The target was an NlpC/P60 domain-containing protein from Pseudomonadota, possibly represented here by only one of its domains, and the binder was a 65-residue minibinder. All structures and effects described below came from computational prediction, assessed at the binding interface, and none was measured.

Target sequence: MSGEERAAEVVAAARALVGVPFRLHGRDRDGLDCVGVAALALGRAAPRGYGLRSGDTAKAADWLKAAGLRPVVEGGAGDLTLVRPGPLQLHLMVGTGAGFVHAHAGLRRVVEMPGESPWPIIGWWRG

Starting binder: MKIYINGKLVGEKDERGVIEVSVENLSDEEIAKLQKIGDELIEKGILKPEKVLNLEDVIYFLLQQ

Folding the sequences together gives this model.
């Protein structure tokens, strides 16, 4: 599968999740958090612990590597971005090229946000 | 201060105020219990939904009370 075909596959999978309710530790279409969205979009198993509260990017990177993902310098459509919404919070979003799909805690559902990330990007991960 | 679910340590705040939280050792039933706690805190207006991105944020909040 080409990189462009894989990216399109991931984007399509992520977009199919838009509207799914937000659920803390949610892993299926009855409810998802950001880890759940990433896992389903990439077709990978979610690790049980994920260290997103500590703000410790090294722990988050270890989890992403353990899930079979690799860091990339500049990501795009079909890649995960790791962002920092707050000082001690990390969050995952799926890049679509036009924006990002993610589980929005405030809106209580998976959404696609158009345009640039509203939060500082820590890094990009591909798988 | 320490928080346990079914005898499993899920969160700790040490004497310097450093907080560590983890749900990785919890069973699916224990995860469901913590999800319910988080849901109830949000329903009662004690936690704001936009501040709770991950299940670990529920434990973090409890350690700050």
């Amino acid at each position: 599968m080409s990189g462009e075909e894989r990216a399109a596959e991931v984007v399509a999978a992520a977009r199919a999740l838009v509207g799914v309710p937000f659920r803390l530790h949610g892993r299926d279409r009855d409810g998802l958090d950001c880890v759940g969205v990433a896992a389903l979009a990439l077709g990978r198993a979610a690790p049980r612990g994920y260290g997103l509260r500590s703000g410790d990017t090294a722990k988050a990177a270890d989890w992403l590597k353990a899930a079979g993902l690799r860091p990339v310098v500049e990501g795009g459509a079909g890649d995960l971005t790791l962002v920092r919404p707050g000082p001690l919070q990390l969050h995952l979003m799926v890049g679509t090229g036009a924006g990002f799909v993610h589980a929005h805690a405030g809106l209580r559902r998976v959404v696609e946000m158009p345009g640039e990330s509203p939060w500082p990007i820590i890094g990009w991960w591909r798988g | 201060m320490k928080i346990y679910i079914n005898g499993k340590l899920v969160g700790e705040k040490d004497e310097r105020g450093v907080i560590e939280v983890s749900v990785e050792n919890l069973s699916d039933e224990e995860i469901a219990k913590l999800q319910k706690i988080g849901d109830e805190l949000i329903e009662k207006g004690i936690l704001k939904p936009e501040k709770v991105l991950n299940l670990e944020d529920v434990i973090y909040f409890l350690l700050q009370q």

The site was formed largely by loops. On the target, it included the stretch from F22 to H25, another from R48 to S54, the residues around P85 and Q89, and the segment from H104 to R108. The starting binder met this surface with its first helix, the start of its second helix and the loops preceding each. Every step was compared with the reference, the best design up to that point, which was initially the starting binder. Residues below belong to the binder unless assigned to the target.

In the first step, I31H, Q35L and L53A were set against the reference, and the predicted advantage lay heavily with the reference. I31 had rested on target H25, Q35 had packed on target R23 and hydrogen-bonded to the backbone of target L24, and L53 had lain against target P85 and Q89. The variant could not be placed with confidence. It had given up both a polar anchor and nonpolar bulk, but the individual costs could not be separated.

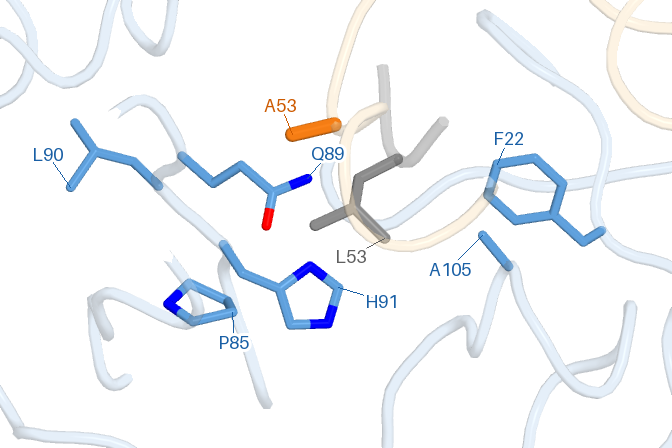
L53A near target P85, Q89 and H91, with the old side chain in gray, the new one in orange and target residues in blue, as in all close-ups. Throughout, dashed lines are the polar contacts of just the one model drawn; a bond that most other predictions lack is treated as absent in the text.

Predicted affinity following L26E, E50H and N54I turned out far lower, with no reliable binding mode. L26 had hydrogen-bonded to target R48 through its backbone, E50 had only grazed target A105 and G106, and N54 had packed on target L52. All three lay in loops, so altered loop shape was a possible cause.

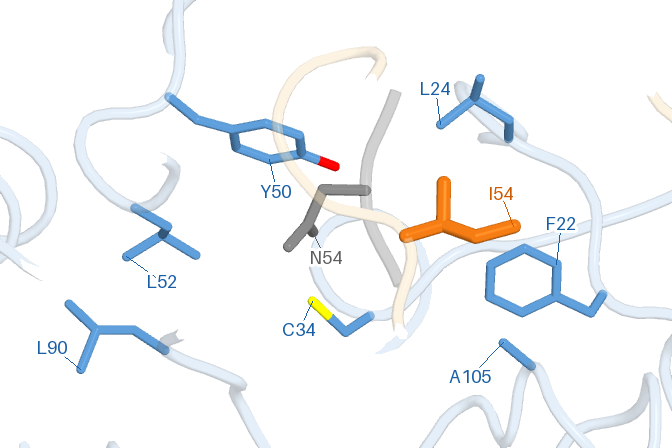
N54I near target Y50, L52 and L90.

The combination of E24P, L26M and E50L greatly weakened predicted binding. E24 had lain against target G49, while L26 and E50 made the contacts just described. Proline restricts the backbone and removes its amide hydrogen, which might have disturbed the loop, although the uncertain model of the complex could not single out any substitution.

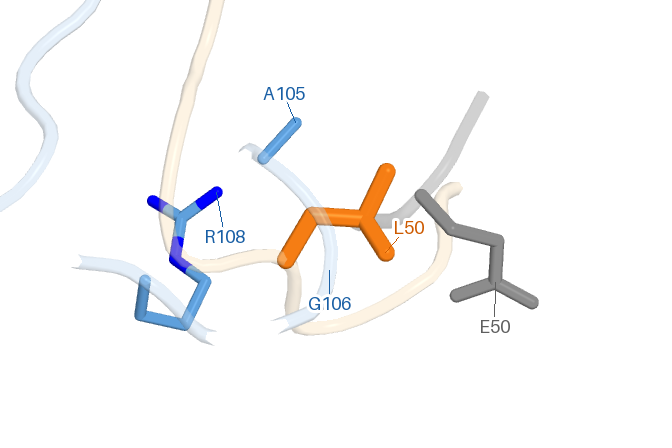
E50L near target A105, G106 and R108.

With D39N alone, binding was expected to be much poorer. D39, in the first helix, had formed a salt bridge with target R23. Asparagine has nearly the same shape but no charge, and the variant had no dependable pose, suggesting that the starting arrangement relied on this charge pair.

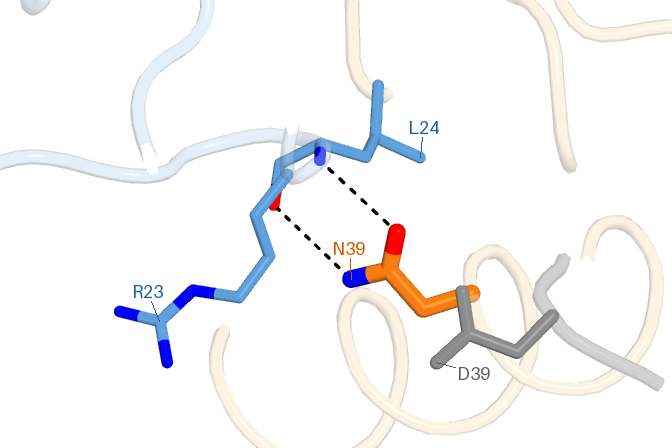
D39N near target R23 and L24.

If N54H were made, the prediction indicated, binding would be about the same. Histidine kept the packing on target L52, added packing on target R53 and hydrogen-bonded to the backbone of target L90. Elsewhere, Q35 gained contacts with target H25 and P49 with target A105, but V21, K51 and V52 lost theirs with target R53, Q89 and L24, respectively. Gains and losses apparently cancelled, and the substitution was not retained.

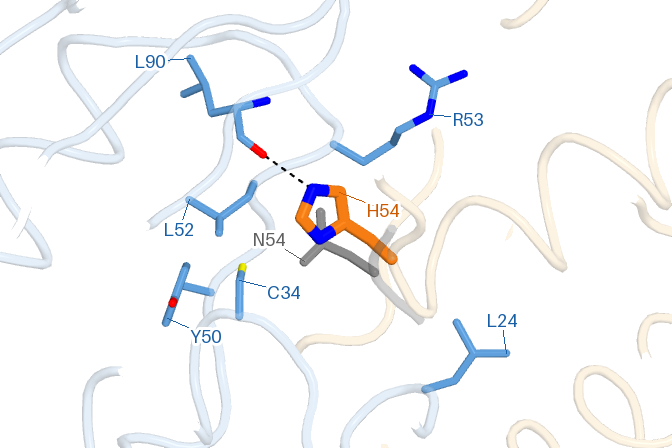
N54H near target L52, R53 and L90.

Comparing E24R, S27D and N54A with the reference gave the reference a large predicted advantage. The substitutions reversed a charge beside target G49, added an acid at a position that had scarcely reached target R48, and shortened the side chain on target L52. No trustworthy pose emerged to show which mattered.

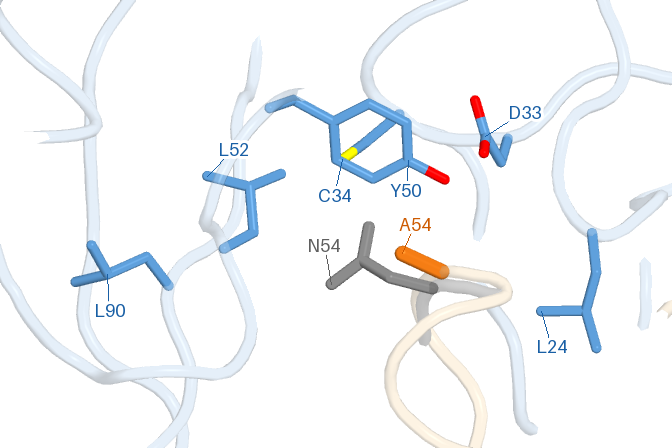
N54A near target Y50, L52 and L90.

After Q35Y, L53H and N54V, computed affinity was far lower and the binder's placement uncertain. Tyrosine replaced the amide that had bonded to the backbone of target L24, a polar ring replaced the leucine on target P85, and a branched side chain replaced the asparagine on target L52. Any of these could have spoiled the fit.

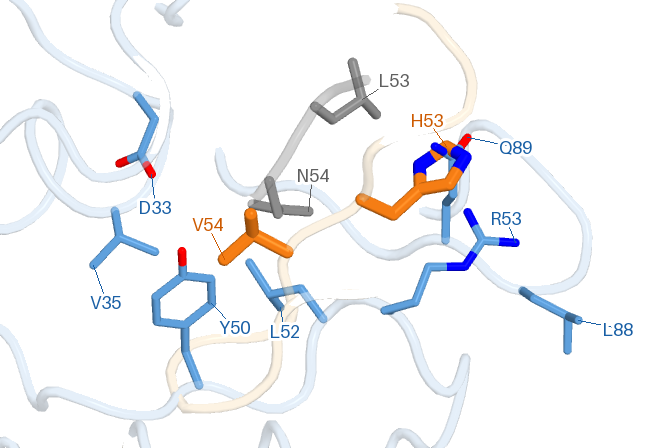
L53H and N54V near target Y50, L52, L88 and Q89.

P49G sharply weakened modelled binding and left no convincing pose. P49 had made only glancing contact with target A105, G106 and R108, too little to explain the result. Exchanging the most constrained residue for the most flexible may have loosened the loop that carried K51 through E56 to the target.

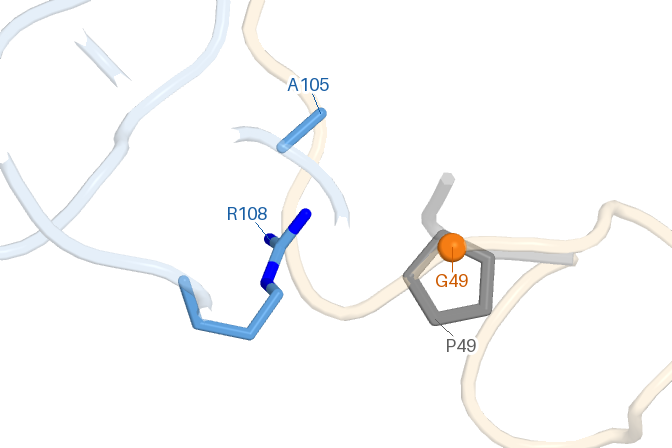
P49G near target A105 and R108.

With Q35L on its own, binding was likely to be poorer, though the predicted loss was smaller than in the first step. Leucine could in principle still pack on target R23, but its side chain cannot hydrogen-bond to the backbone of target L24. The lack of a well-defined complex was consistent with a need for that bond.

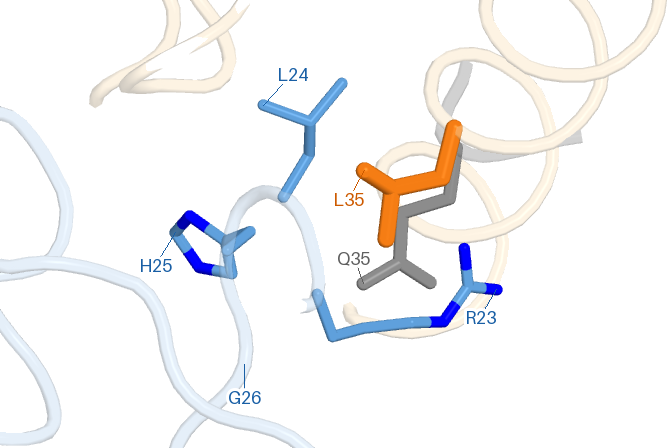
Q35L near target R23, L24 and H25.

Were I31M made, binding would probably be compromised, according to the model. I31 had packed on target H25, and the variant was not docked with any certainty. Methionine is also nonpolar, so its flexible, unbranched chain may have offered the histidine a less well-defined surface.

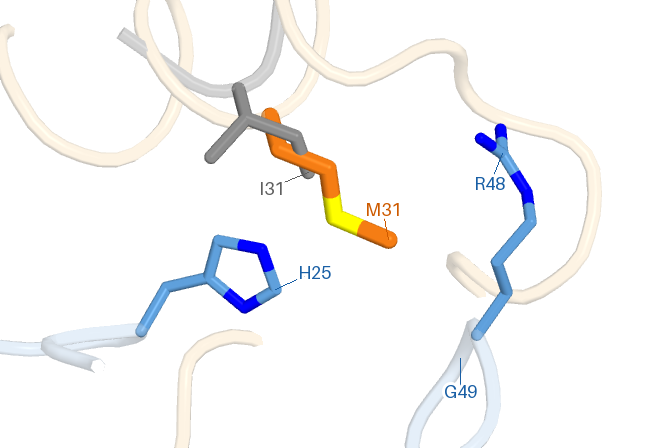
I31M near target H25, R48 and G49.

Between E50R and the reference, the prediction strongly favored the reference, and the variant found no credible pose. The marginal contacts of E50 with target A105 and G106 did not explain this. One possibility was that the acid helped to organize its loop, and another was that arginine was repelled by target R108.

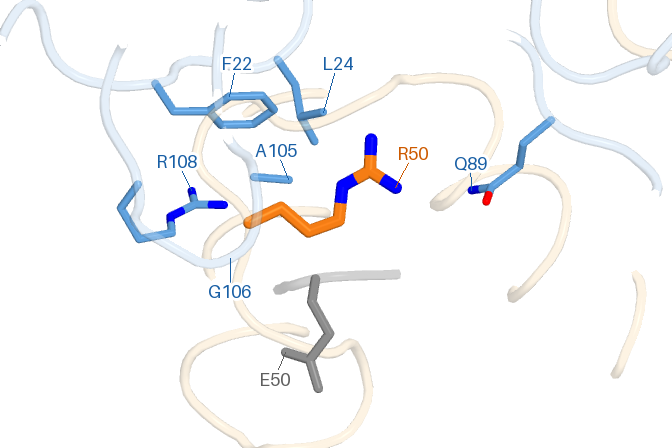
E50R near target A105, G106 and R108.

Affinity following V52R was computed to be much lower. V52 had packed on target L24, a nonpolar contact suited to a compact side chain. A long, charged residue was probably hard to accommodate there, although the modelled complex was too uncertain to confirm it.

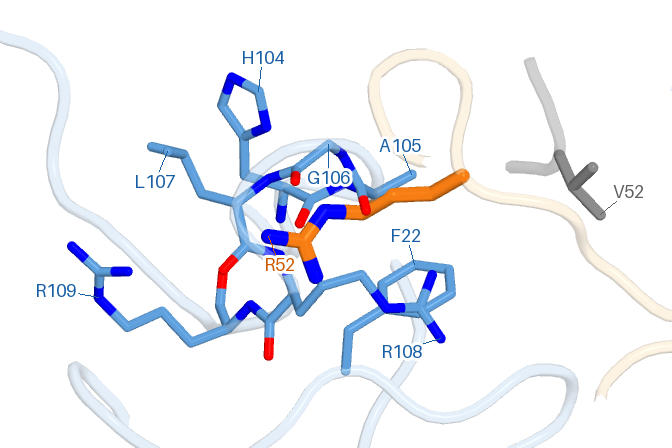
V52R near target F22, A105 and R108.

V23E strengthened predicted binding, and the variant became the reference. The valine had only brushed target R48, whereas the glutamate packed on target Y50. Neighboring S22 gained a backbone hydrogen bond to target R53, while V21 and Y60 lost their packing on that arginine. A longer, acidic side chain plausibly suited this exposed loop, which faced a basic part of the target.

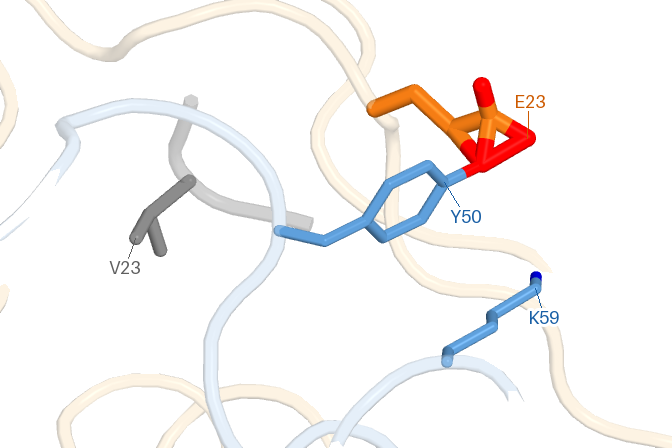
V23E near target Y50 and K59.

With I31Y, D39Y and D57F added, binding was predicted to be better, and all three were carried forward. The pose shifted. Y31 kept the contact with target H25, extended it to target L24 and hydrogen-bonded to target R53. Y39 gave up the salt bridge with target R23, instead packing on target A105 and R108 and bonding to the backbone of the former. F57 packed on target Q89 without the aspartate's hydrogen bond.

In the new arrangement, E23 engaged target S54 and V21 returned to target R53, while L26 and K51 lost backbone hydrogen bonds and Q35 left target R23. No single substitution could be credited. The contrast with D39N suggested that the salt bridge was dispensable once other contacts took its place.

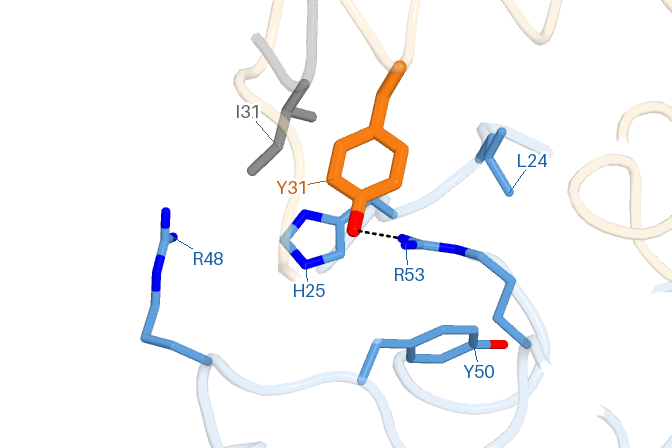
I31Y near target L24, H25 and R53.

If L55F were then made, binding would be expected to improve, and this variant became the reference in turn. Phenylalanine touched the same target residues as leucine, F22, L24 and A105, so it presumably filled this nonpolar patch more completely. Q35 gained packing on target F22 and L24, and K51 recovered its backbone bond to target Q89. These changes accompanied the loss of a salt bridge from E43 to target R108, a backbone bond from V52 to target H104, and the packing of E23 on target S54.

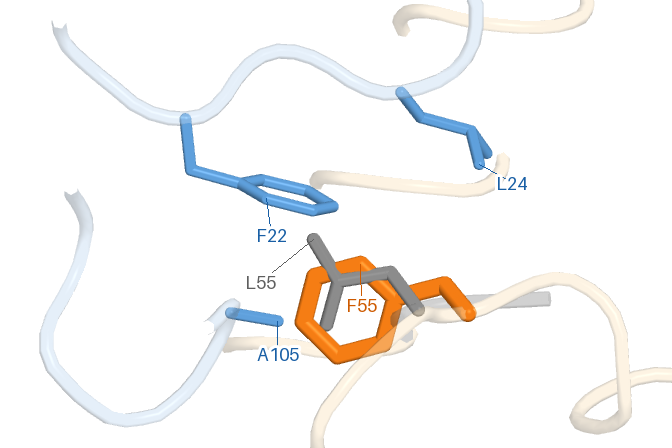
L55F near target F22, L24 and A105.

E24R, L53R and F55Y, weighed against this reference, left it with a wide predicted advantage. By now E24 bonded through its backbone to target R53, and L53 was nestled among target P85, H91, H104 and W119, with backbone bonds to target Q89 and A105. Burying a charge there, adding a hydroxyl to the nonpolar patch around F55, or placing arginine near arginine could each have been costly. The variant's pose was too doubtful to distinguish them.

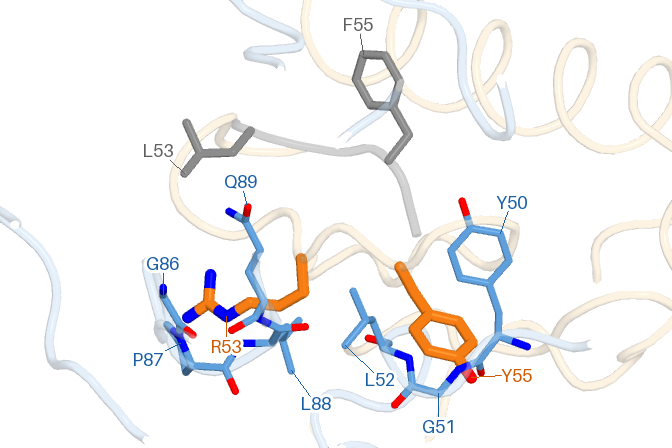
F55Y and L53R near target L52, L88 and Q89.

Following E23L, E24R and L53M, predicted affinity was far lower, and no binding mode could be relied upon. E23 had hydrogen-bonded to target S54 and formed a salt bridge with target K59, neither of which a leucine side chain can do. E24R again put a positive charge near target R53, and methionine changed the shape presented to the pocket around L53. Their effects remained confounded.

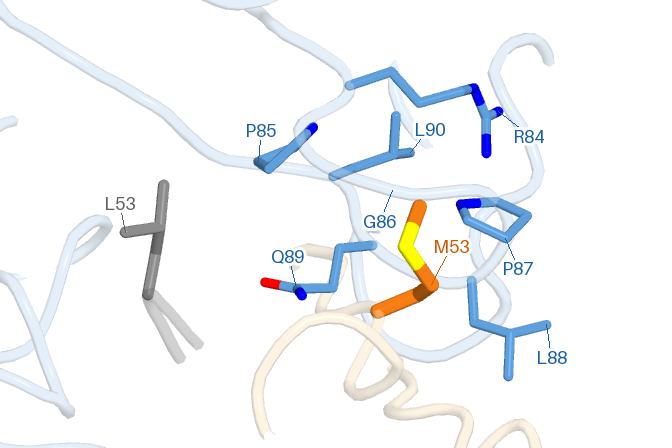
L53M near target P85, L88 and Q89.

E50T markedly weakened computed binding and left the pose unresolved. E50 had made only faint contact with target H104, so the contacts again offered no explanation. Since neutral threonine fared poorly, as arginine had earlier, a role for the glutamate itself, perhaps in shaping the loop, seemed more likely than simple repulsion.

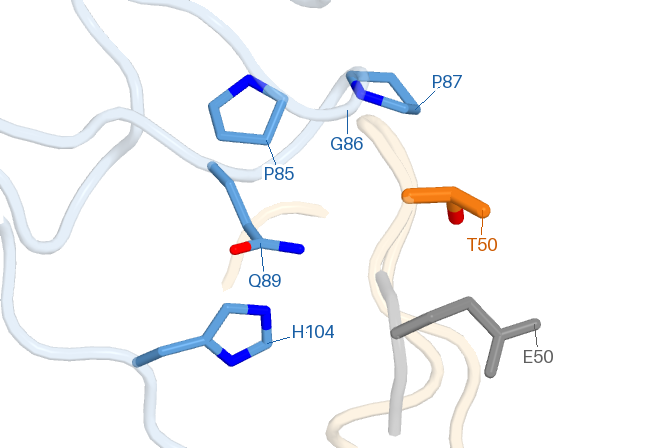
E50T near target P85, Q89 and H104.

With F57I, binding was predicted to be much poorer. F57, in the second helix, had covered target L88 and Q89, whereas isoleucine reached only the glutamine. K51 and L53 lost their backbone bonds to target Q89, and E56 lost its packing on target L24. New backbone bonds from V52 to target H104 and A105, and renewed packing of E23 on target S54, did not compensate. The broad ring appeared to help seat the adjoining loop as well as to cover the target leucine.

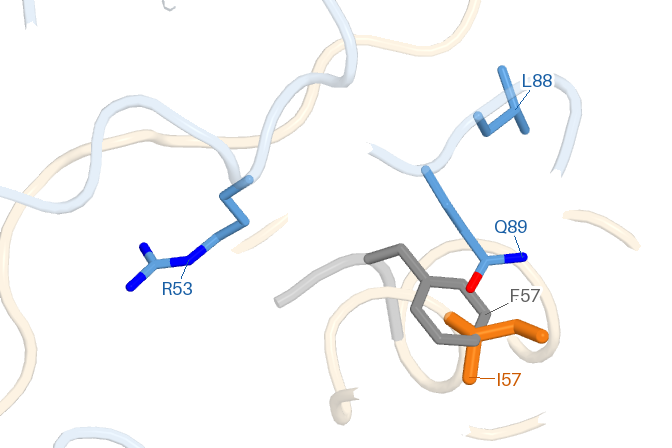
F57I near target R53, L88 and Q89.

The best design overall therefore carried V23E, I31Y, D39Y, L55F and D57F. It was predicted to bind far better than the starting binder, and its interface was modelled with confidence.

Final binder: MKIYINGKLVGEKDERGVIEVSEENLSDEEYAKLQKIGYELIEKGILKPEKVLNFEFVIYFLLQQ

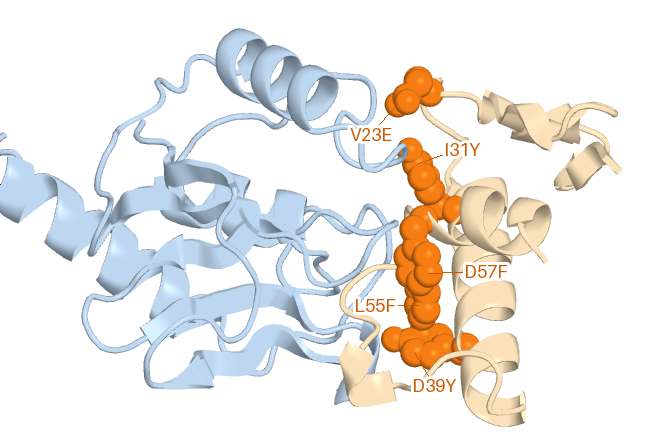
The final complex, with the target in pale blue, the binder in pale orange and the side chains that differ from the start as orange spheres.

Taken together, the predictions favored a nonpolar center built on the loop before the second helix: phenylalanine at 55 against target F22, L24 and A105, and an aromatic ring at 57 over target L88 and Q89. Leucine at 53 filled the pocket bounded by target P85, H91, H104 and W119, although it was only ever replaced in combination. Around this center, the preferred design had an acid at 23 facing target S54 and K59, glutamine at 35 bonding to the backbone of target L24, and tyrosines at 31 and 39, introduced together with F57, that both packed and hydrogen-bonded. Target R53 was held by Y31, by the backbone at 22 and 24, and by a salt bridge from E56, despite that acid's proximity to target D33.

The predictions argued against a smaller, branched side chain at 57 and against replacing P49 or E50, however slight their contacts. In the starting pose, they also disfavored arginine at 52, methionine at 31, leucine at 35, and removing the charge at 39 without supplying another contact.